Engineer: The target is a nucleotidyltransferase family protein from an unclassified Flavobacterium: MSSFGLSSNYITKINSVFHQYFNIDEVIIFGSRAKGNYRDNSDIDLAIKGKLIDLSTLQQIENKLEELYIPNFIDLIIFDKIENPHLVNHINRVGKQFYKKGKSY

The starting antibody Fv, numbered sequentially along each chain, is: VH: QVQLQQPGAELVKPGTSMKLSCKASGYTSDNSGIHWVKQRPGQGLEWIGMIFPVNDKIKYNENFKSKATLTVDKSSSTAYMQFSSLTSEDSAVYYCVRIIYSDDYDVPSKIYWGQGTTLTVSS VL: DIVLTQSPASLAVSLGQRATISCRASESIKEYGFGGLHWYQQKPGQPPKLLIFRASERASGIPVRFSGSGSRTDFTLTINPVEADDVATYYCHQQTDSVATFGSGTKLEIK

Predicted starting complex, target first:
């Protein structure tokens, strides 16, 4: 059973990284994997919602995600720091919950 | 199909201000960003800044923040860059660049470059 | 700001051979929105022409002899085979959410 064209094993591994960070409230998947028009090699585009997430924390998360050796590239951004309104609109229209703090994964 | 129209050349004196225009013909949707790029003769491309027409939000290269002001007139589909107090270091070709963002995020956005305005600042 | 370091600054290649141009970013390049690493060709007196966007996707009308590869911080433009019409300066370009940067350019000549 897969979501977003990803195996449940990959999703569990990715969410185990987010679970390590108390100030992450939610992670939203967007892009082709959220829309359903992905290819097997499409990127995994994730937006983090949370409190006081800075660039240093983002880089730590990116490094931990890279160590999972998932073949797809994971593009990670902080939702509240997005300046392009067209990206915010896309995420709001088609984004889907990928991770929620307090939910069993 | 979408073309950007810029004046070909402008000659101005030092210390004046100047407003360069960039008119989009055809498509005028709010789903775009308008960038400005400087290129001095024989030199590389230098990003000045950009404006989102949908909400007039602007980002500047810090080196140009006190030099240039970006605006958009949505009714005429025209972007403007206004210079403060011109010097000879401002002599260059100035390109406007329109990026039309795809609704299908994984489909490449379209990029249109203007032909450039050659600005000469001379006493 | 992300710094793009292009190498070499100039390159002379025989007709029919391969040209390889490198672009290295000071930070990992993100591909969201119009983000990503792009390649442009510029001939004298003309605006830059988009060749490759998001590292590897050819723009409309660009011949298959132009290809891009790489990810994160290391990117390559390959021209194979090089033709006389390819004499130009090549720039890498990145855009994050709203901020953009250009590489310093690589001038390609036929030897």
């Amino acid at each position: 059973m897969s979501s977003f064209g990803l195996s449940s094993n990959y999703i569990t591994k990715i969410n185990s990284v987010f679970h390590q960070y108390f100030n992450i409230d939610e992670v939203i998947i967007f892009g082709s994997r959220a829309k359903g028009n992905y290819r097997d090699n499409s990127d995994i585009d994730l937006a983090i919602k949370g409190k006081l997430i800075d660039l240093s924390t983002l880089q730590q998360i990116e490094n931990k995600l890279e160590e999972l050796y998932i073949p797809n590239f994971i593009d990670l951004i902080i939702f509240d720091k997005i300046e392009n309104p067209h990206l915010v609109n896309h995420i709001n229209r088609v984004g889907k919950q990928f991770y929620k703090k307090g939910k069993s994964y | 199909q979408v073309q950007l129209q810029q004046p070909g050349a402008e000659l101005v004196k030092p210390g004046t201000s100047m407003k360069l225009s960039c008119k989009a013909s055809g498509y005028t949707s709010d789903n775009s960003g308008i960038h400005w790029v400087k290129q001095r003769p024989g030199q590389g491309l230098e990003w000045i800044g950009m404006i989102f027409p949908v909400n007039d939000k602007i980002k500047y290269n810090e080196n140009f923040k006190s030099k240039a002001t970006l605006t958009v007139d949505k009714s005429s589909s025209t972007a403007y860059m206004q210079f403060s107090s011109l010097t000879s270091e401002d002599s260059a070709v100035y390109y406007c660049v329109r990026i039309i963002y795809s609704d299908d995020y994984d489909v490449p956005s379209k990029i249109y470059w203007g032909q450039g305005t050659t600005l000469t600042v001379s006493s | 700001d992300i710094v793009l370091t292009q190498s070499p600054a100039s390159l002379a290649v025989s007709l029919g051979q391969r040209a390889t141009i490198s672009c290295r970013a000071s930070e990992s390049i993100k591909e969201y929105g119009f983000g990503g690493l792009h390649w442009y060709q510029q001939k004298p007196g003309q605006p830059p022409k988009l060749l490759i966007f998001r590292a590897s996707e050819r723009a409309s009308g660009i011949p298959v002899r132009f290809s891009g590869s790489g990810s994160r911080t290391d990117f390559t433009l390959t021209i194979n085979p090089v033709e006389a019409d390819d004499v130009a300066t090549y720039y890498c370009h990145q855009q994050t959410d709203s901020v953009a940067t250009f590489g310093s350019g690589t001038k390609l000549e036929i030897k």

Analyst: All structures and binding effects here are computed, and would need experiments to confirm them.

Engineer: What happens with heavy-chain Tyr101→Gln and Asp106→Tyr, plus light-chain Ser98→Thr?

Analyst: This mutant is predicted to destabilize the complex severely. Originally, Tyr101 rests against target His86, Asp106 grazes target Ser32 and Asn37, and Ser98 hydrogen-bonds to target Glu83. The mutant cannot be placed reliably, so its contacts offer no explanation.

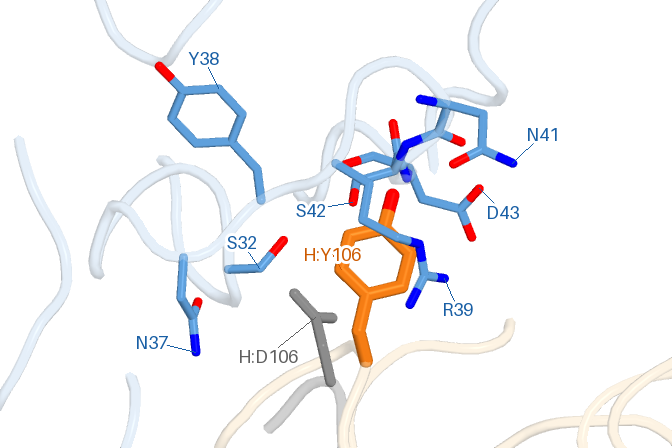
Heavy-chain Asp106→Tyr near target Ser32 and Asn37, with the old side chain gray, the new one orange and target residues blue. These views use one predicted model apiece and draw its polar contacts as dashes; the text follows the consensus of the predictions, so the two can differ.

Engineer: And light-chain Tyr32→Phe with Gly33→Pro?

Analyst: The pair is predicted to stabilize the complex, and becomes the current lead. Phe32 keeps tyrosine's packing against target Phe30 and Ile77, trading Leu87 for Asp45 and Asp75. Pro33 skims target Phe30, Leu87 and His90, where glycine reached only Leu87. Losing the hydroxyl may help the ring settle, or proline may steady the loop.

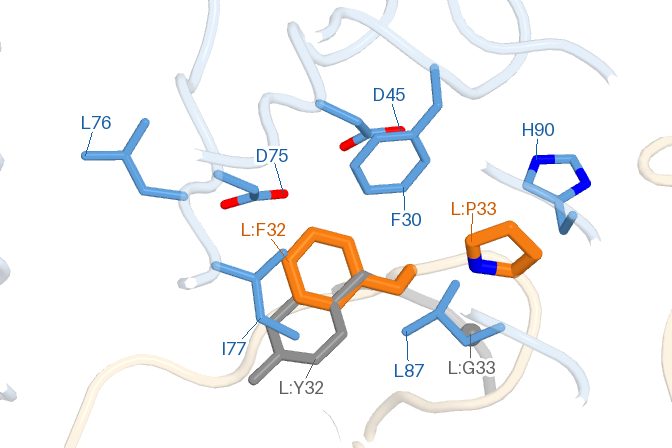
Light-chain Tyr32→Phe and Gly33→Pro beside target Phe30, Ile77 and Leu87.

Engineer: What about heavy-chain Asp30→Lys, Asn31→Ile and Asn55→Leu?

Analyst: They are predicted to destabilize the complex greatly relative to the current lead. Asn31 was packed against and hydrogen-bonded to target His86, while Asp30 and Asn55 brushed target His86 and Pro85, respectively. Isoleucine's side chain cannot hydrogen-bond, but without a dependable structure the cause stays uncertain.

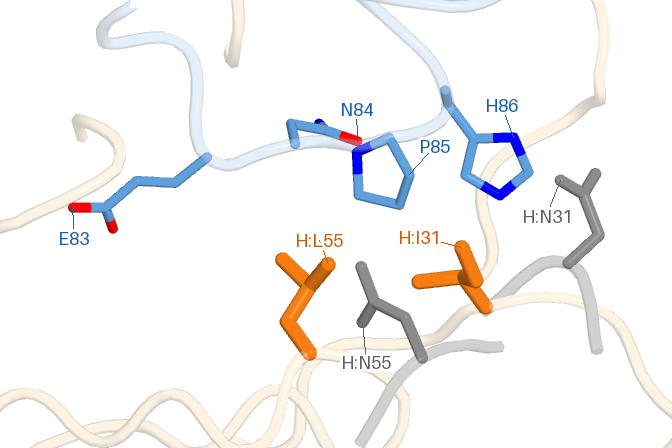
Heavy-chain Asn31→Ile and Asn55→Leu near target Pro85 and His86.

Engineer: How do heavy-chain Tyr101→Arg and Asp104→Leu fare with light-chain Phe34→Tyr?

Analyst: Strong destabilization is predicted, with no trustworthy binding arrangement. Tyr101 and Phe34 had both leaned on target His86, and Asp104 formed a salt bridge with target Lys35. Added polarity around the histidine might be costly.

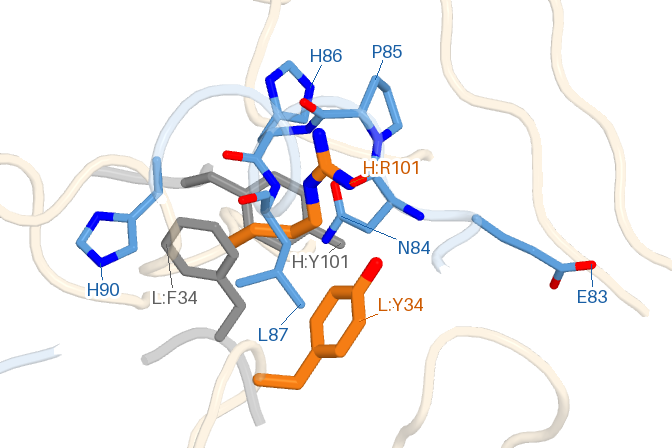
Light-chain Phe34→Tyr and heavy-chain Tyr101→Arg around target His86 and Leu87.

Engineer: Suppose we pair heavy-chain Asp104→Ile with light-chain Phe32→Leu?

Analyst: Predicted stability is essentially unchanged, so the current lead stays. Ile104 gives up the salt bridge to target Lys35. Leu32 holds target Phe30 and Ile77 but loses Asp45 and Asp75, while light-chain Glu31 gains a backbone hydrogen bond to target Asp75. The lost contacts may be dispensable or compensated.

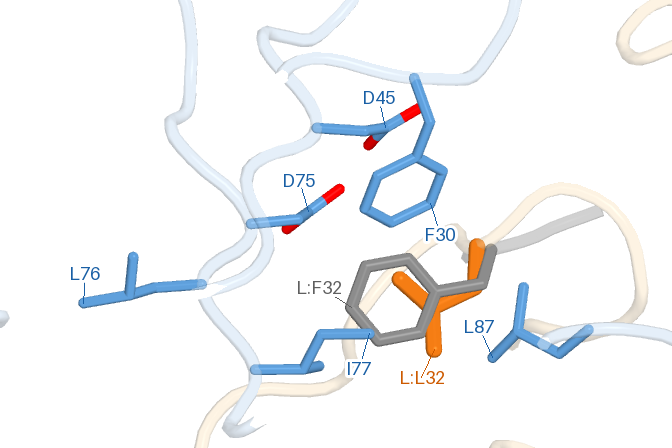
Light-chain Phe32→Leu beside target Phe30, Asp75 and Ile77.

Engineer: And heavy-chain Tyr101→Met with Asp106→Asn?

Analyst: These swaps are predicted to destabilize the complex. Methionine still lies against target His86, and residue 106 remains peripheral near target Asn37. The salt bridge to target Lys35 passes from heavy-chain Asp104 to Asp103. Perhaps a flexible chain supports histidine less well than a ring, though the contacts don't settle it.

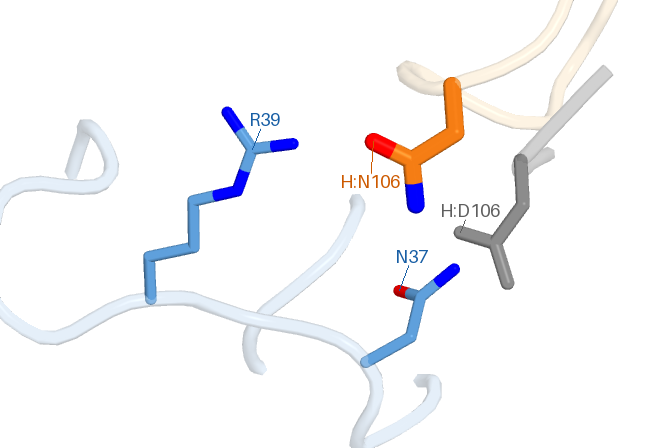
Heavy-chain Asp106→Asn near target Asn37 and Arg39.

Engineer: What comes of heavy-chain Ser32→Tyr, Phe52→Lys and Tyr101→Asn?

Analyst: The complex is predicted to be sharply destabilized, and its geometry is uncertain. Phe52 had covered target Asn84, Pro85 and His86, with Tyr101 against that histidine and Ser32 just reaching it. Replacing both rings with polar groups plausibly removes packing, and Tyr32 could crowd the site.

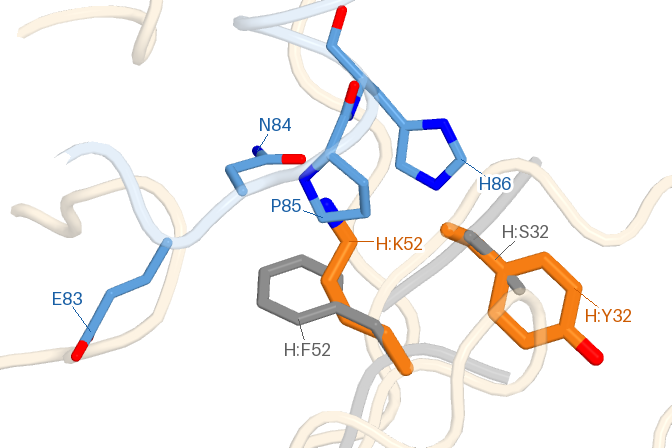
Heavy-chain Phe52→Lys and Ser32→Tyr near target Asn84, Pro85 and His86.

Engineer: How about heavy-chain Phe52→Asn, Asp103→Gln and Asp106→Leu?

Analyst: This set is predicted to destabilize the complex heavily. Asp103 and Asp106 only grazed target Arg93 and Asn37, respectively, so losing the ring over target Pro85 is the likelier cause. No reliable structure emerges to check that.

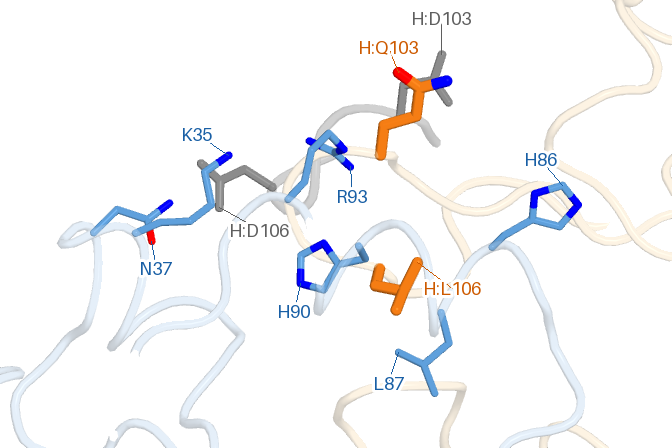
Heavy-chain Asp106→Leu and Asp103→Gln near target Lys35, Asn37 and Arg93.

Engineer: What if heavy-chain Asn31→Lys joins light-chain Glu31→Ser and Ala100→Ser?

Analyst: Together they are predicted to stabilize the complex, and this mutant becomes the current lead. Ser31 removes a negative charge beside target Asp43, plausibly easing repulsion. Lys31 keeps asparagine's packing against target His86 without its hydrogen bond, and residue 100 has no lasting target contact either way. No swap's contribution is isolated.

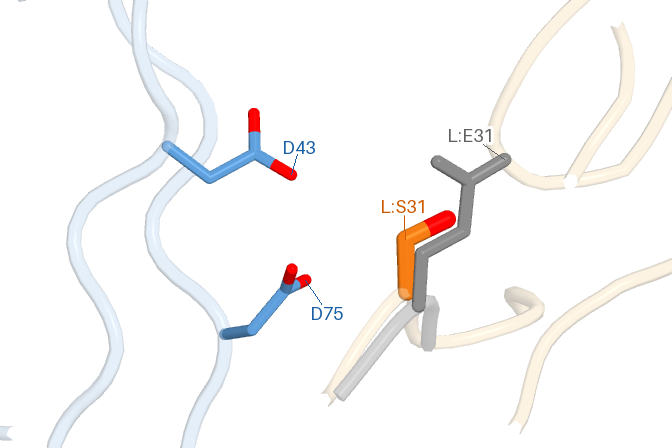
Light-chain Glu31→Ser beside target Asp43 and Asp75.

Engineer: And light-chain Pro33→Ser, Phe34→Leu and Ser98→His?

Analyst: The prediction is that they destabilize the complex. Ser33 loses proline's contact with target Phe30, and Leu34 merely brushes target Asn84 where phenylalanine covered His86 and Leu87. His98 touches target Glu83 without serine's hydrogen bond. Heavy-chain Lys57 gains a salt bridge to that glutamate, apparently too little compensation.

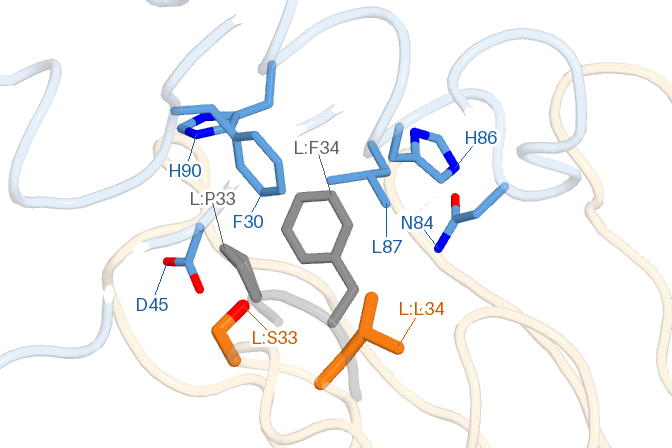
Light-chain Phe34→Leu and Pro33→Ser near target Phe30, His86 and Leu87.

Engineer: What do heavy-chain Phe52→Tyr and Tyr101→His do with light-chain Phe34→Leu?

Analyst: They are predicted to destabilize the complex substantially. Tyr52 keeps target Asn84 and Pro85 but loses Glu83, His101 still meets target His86, and here Leu34 retains target His86 and Leu87. Some packing slips elsewhere, including heavy-chain Val54 against target His86, but these modest changes don't explain so large an effect.

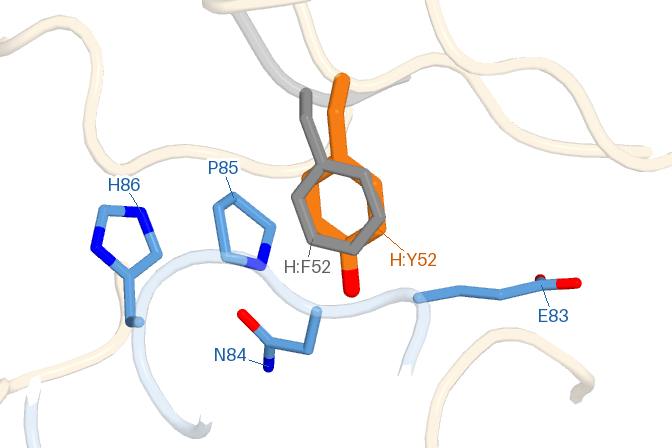
Heavy-chain Phe52→Tyr beside target Glu83, Asn84 and Pro85.

Engineer: How does heavy-chain Ser32→Asn with Phe52→Met turn out?

Analyst: A large destabilization is predicted. Asn32 loses serine's backbone hydrogen bond to target His86, and Met52 keeps target Asn84 and Pro85 but not Glu83. Heavy-chain Tyr105 also lets go of target Asp45 and His90, suggesting that the altered shapes shift neighboring loops.

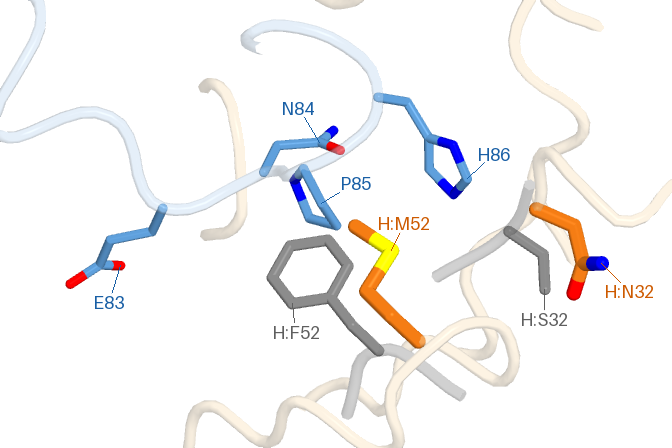
Heavy-chain Phe52→Met and Ser32→Asn near target Pro85 and His86.

Engineer: And heavy-chain Ser32→Thr with light-chain Asp97→Phe and Ser98→Asn?

Analyst: That combination is predicted to destabilize the complex. Thr32 preserves the backbone bond to target His86. Phe97 reaches hydrophobic target Ile77, Ile82 and Leu87, but sacrifices aspartate's hydrogen bonds to the target backbone at Glu83 and Asn84. Asn98 bonds to the target backbone at Lys81 and Glu83, while heavy-chain Lys59 loses its salt bridge to that glutamate. The lost polar contacts may outweigh the gains.

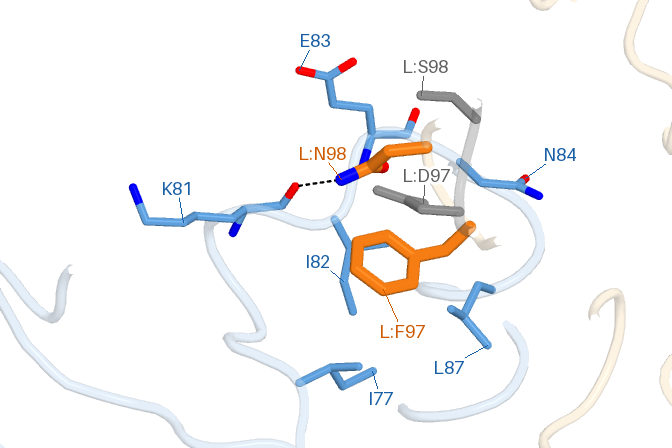
Light-chain Asp97→Phe and Ser98→Asn near target Ile82, Glu83 and Asn84.

Engineer: What about heavy-chain Phe52→Leu with Tyr101→Gly?

Analyst: The pair is predicted to destabilize the complex severely. Leu52 retains only target Pro85, and Gly101 scarcely reaches target His86. Heavy-chain Ser32 and Val54 also lose that histidine, although heavy-chain Asp103 gains a hydrogen bond to it. The rings probably help position their neighbors.

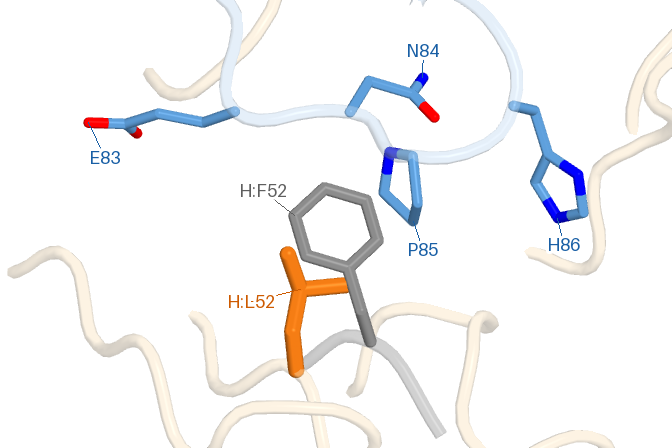
Heavy-chain Phe52→Leu beside target Asn84, Pro85 and His86.

Engineer: And heavy-chain Tyr105→Phe with light-chain Pro33→Gly and Val99→Thr?

Analyst: This mutant is predicted to stabilize the complex and becomes the current lead. Tyr105 touched target Gly31, Ser32, Lys35 and His90 and hydrogen-bonded to Asp45. Phe105 instead nestles against target His86, Leu87 and His90, which may better suit a ring without a hydroxyl. Gly33 gives up target Phe30, residue 99 still makes no steady contact, and heavy-chain Lys57 gains a salt bridge to target Glu83. Credit belongs to the combination.

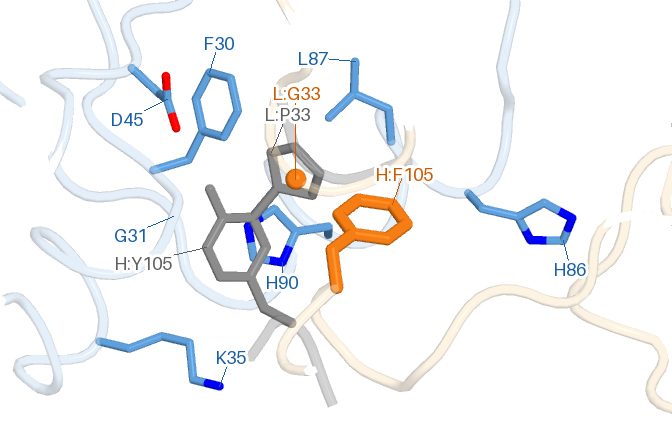
Heavy-chain Tyr105→Phe and light-chain Pro33→Gly near target Phe30, Leu87 and His90.

Engineer: Which design is best overall?

Analyst: That one, predicted to form a far more stable complex than the start. It carries heavy-chain Asn31→Lys and Tyr105→Phe, with light-chain Glu31→Ser, Tyr32→Phe, Val99→Thr and Ala100→Ser: VH: QVQLQQPGAELVKPGTSMKLSCKASGYTSDKSGIHWVKQRPGQGLEWIGMIFPVNDKIKYNENFKSKATLTVDKSSSTAYMQFSSLTSEDSAVYYCVRIIYSDDFDVPSKIYWGQGTTLTVSS VL: DIVLTQSPASLAVSLGQRATISCRASESIKSFGFGGLHWYQQKPGQPPKLLIFRASERASGIPVRFSGSGSRTDFTLTINPVEADDVATYYCHQQTDSTSTFGSGTKLEIK

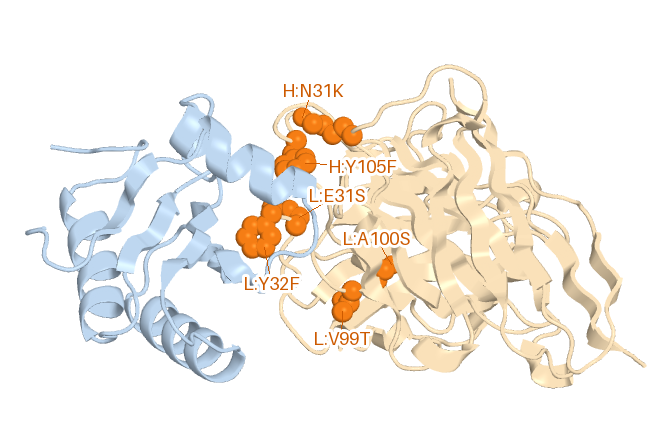
The final complex, with the target pale blue, the binder pale orange and side chains that differ from the start as orange spheres.

Engineer: What does this target want from a binder?

Analyst: The predictions favor aromatic packing around target Pro85, His86, Leu87 and His90, supplied by heavy-chain Phe52, Tyr101 and Phe105 and light-chain Phe34. A small heavy-chain residue 32 adds a backbone bond to target His86. Target Phe30 and Ile77 suit a hydrophobic light-chain residue 32, either phenylalanine or apparently leucine.

Around that core, they favor light-chain Asp97 bonding to the target backbone and a neutral light-chain residue 31 beside target Asp43. Opposite charges complete the interface: light-chain Lys30 and Arg72 meet target Glu62 and Asp75, heavy-chain Lys57 meets target Glu83, and heavy-chain Asp104 and Asp106 meet target Lys35, though Asp104 seems replaceable.

Above all, avoid replacing heavy-chain Phe52 or Tyr101, or light-chain Phe34. Every mutant that does so, even with another ring, is predicted to destabilize the complex, although each carries other swaps too.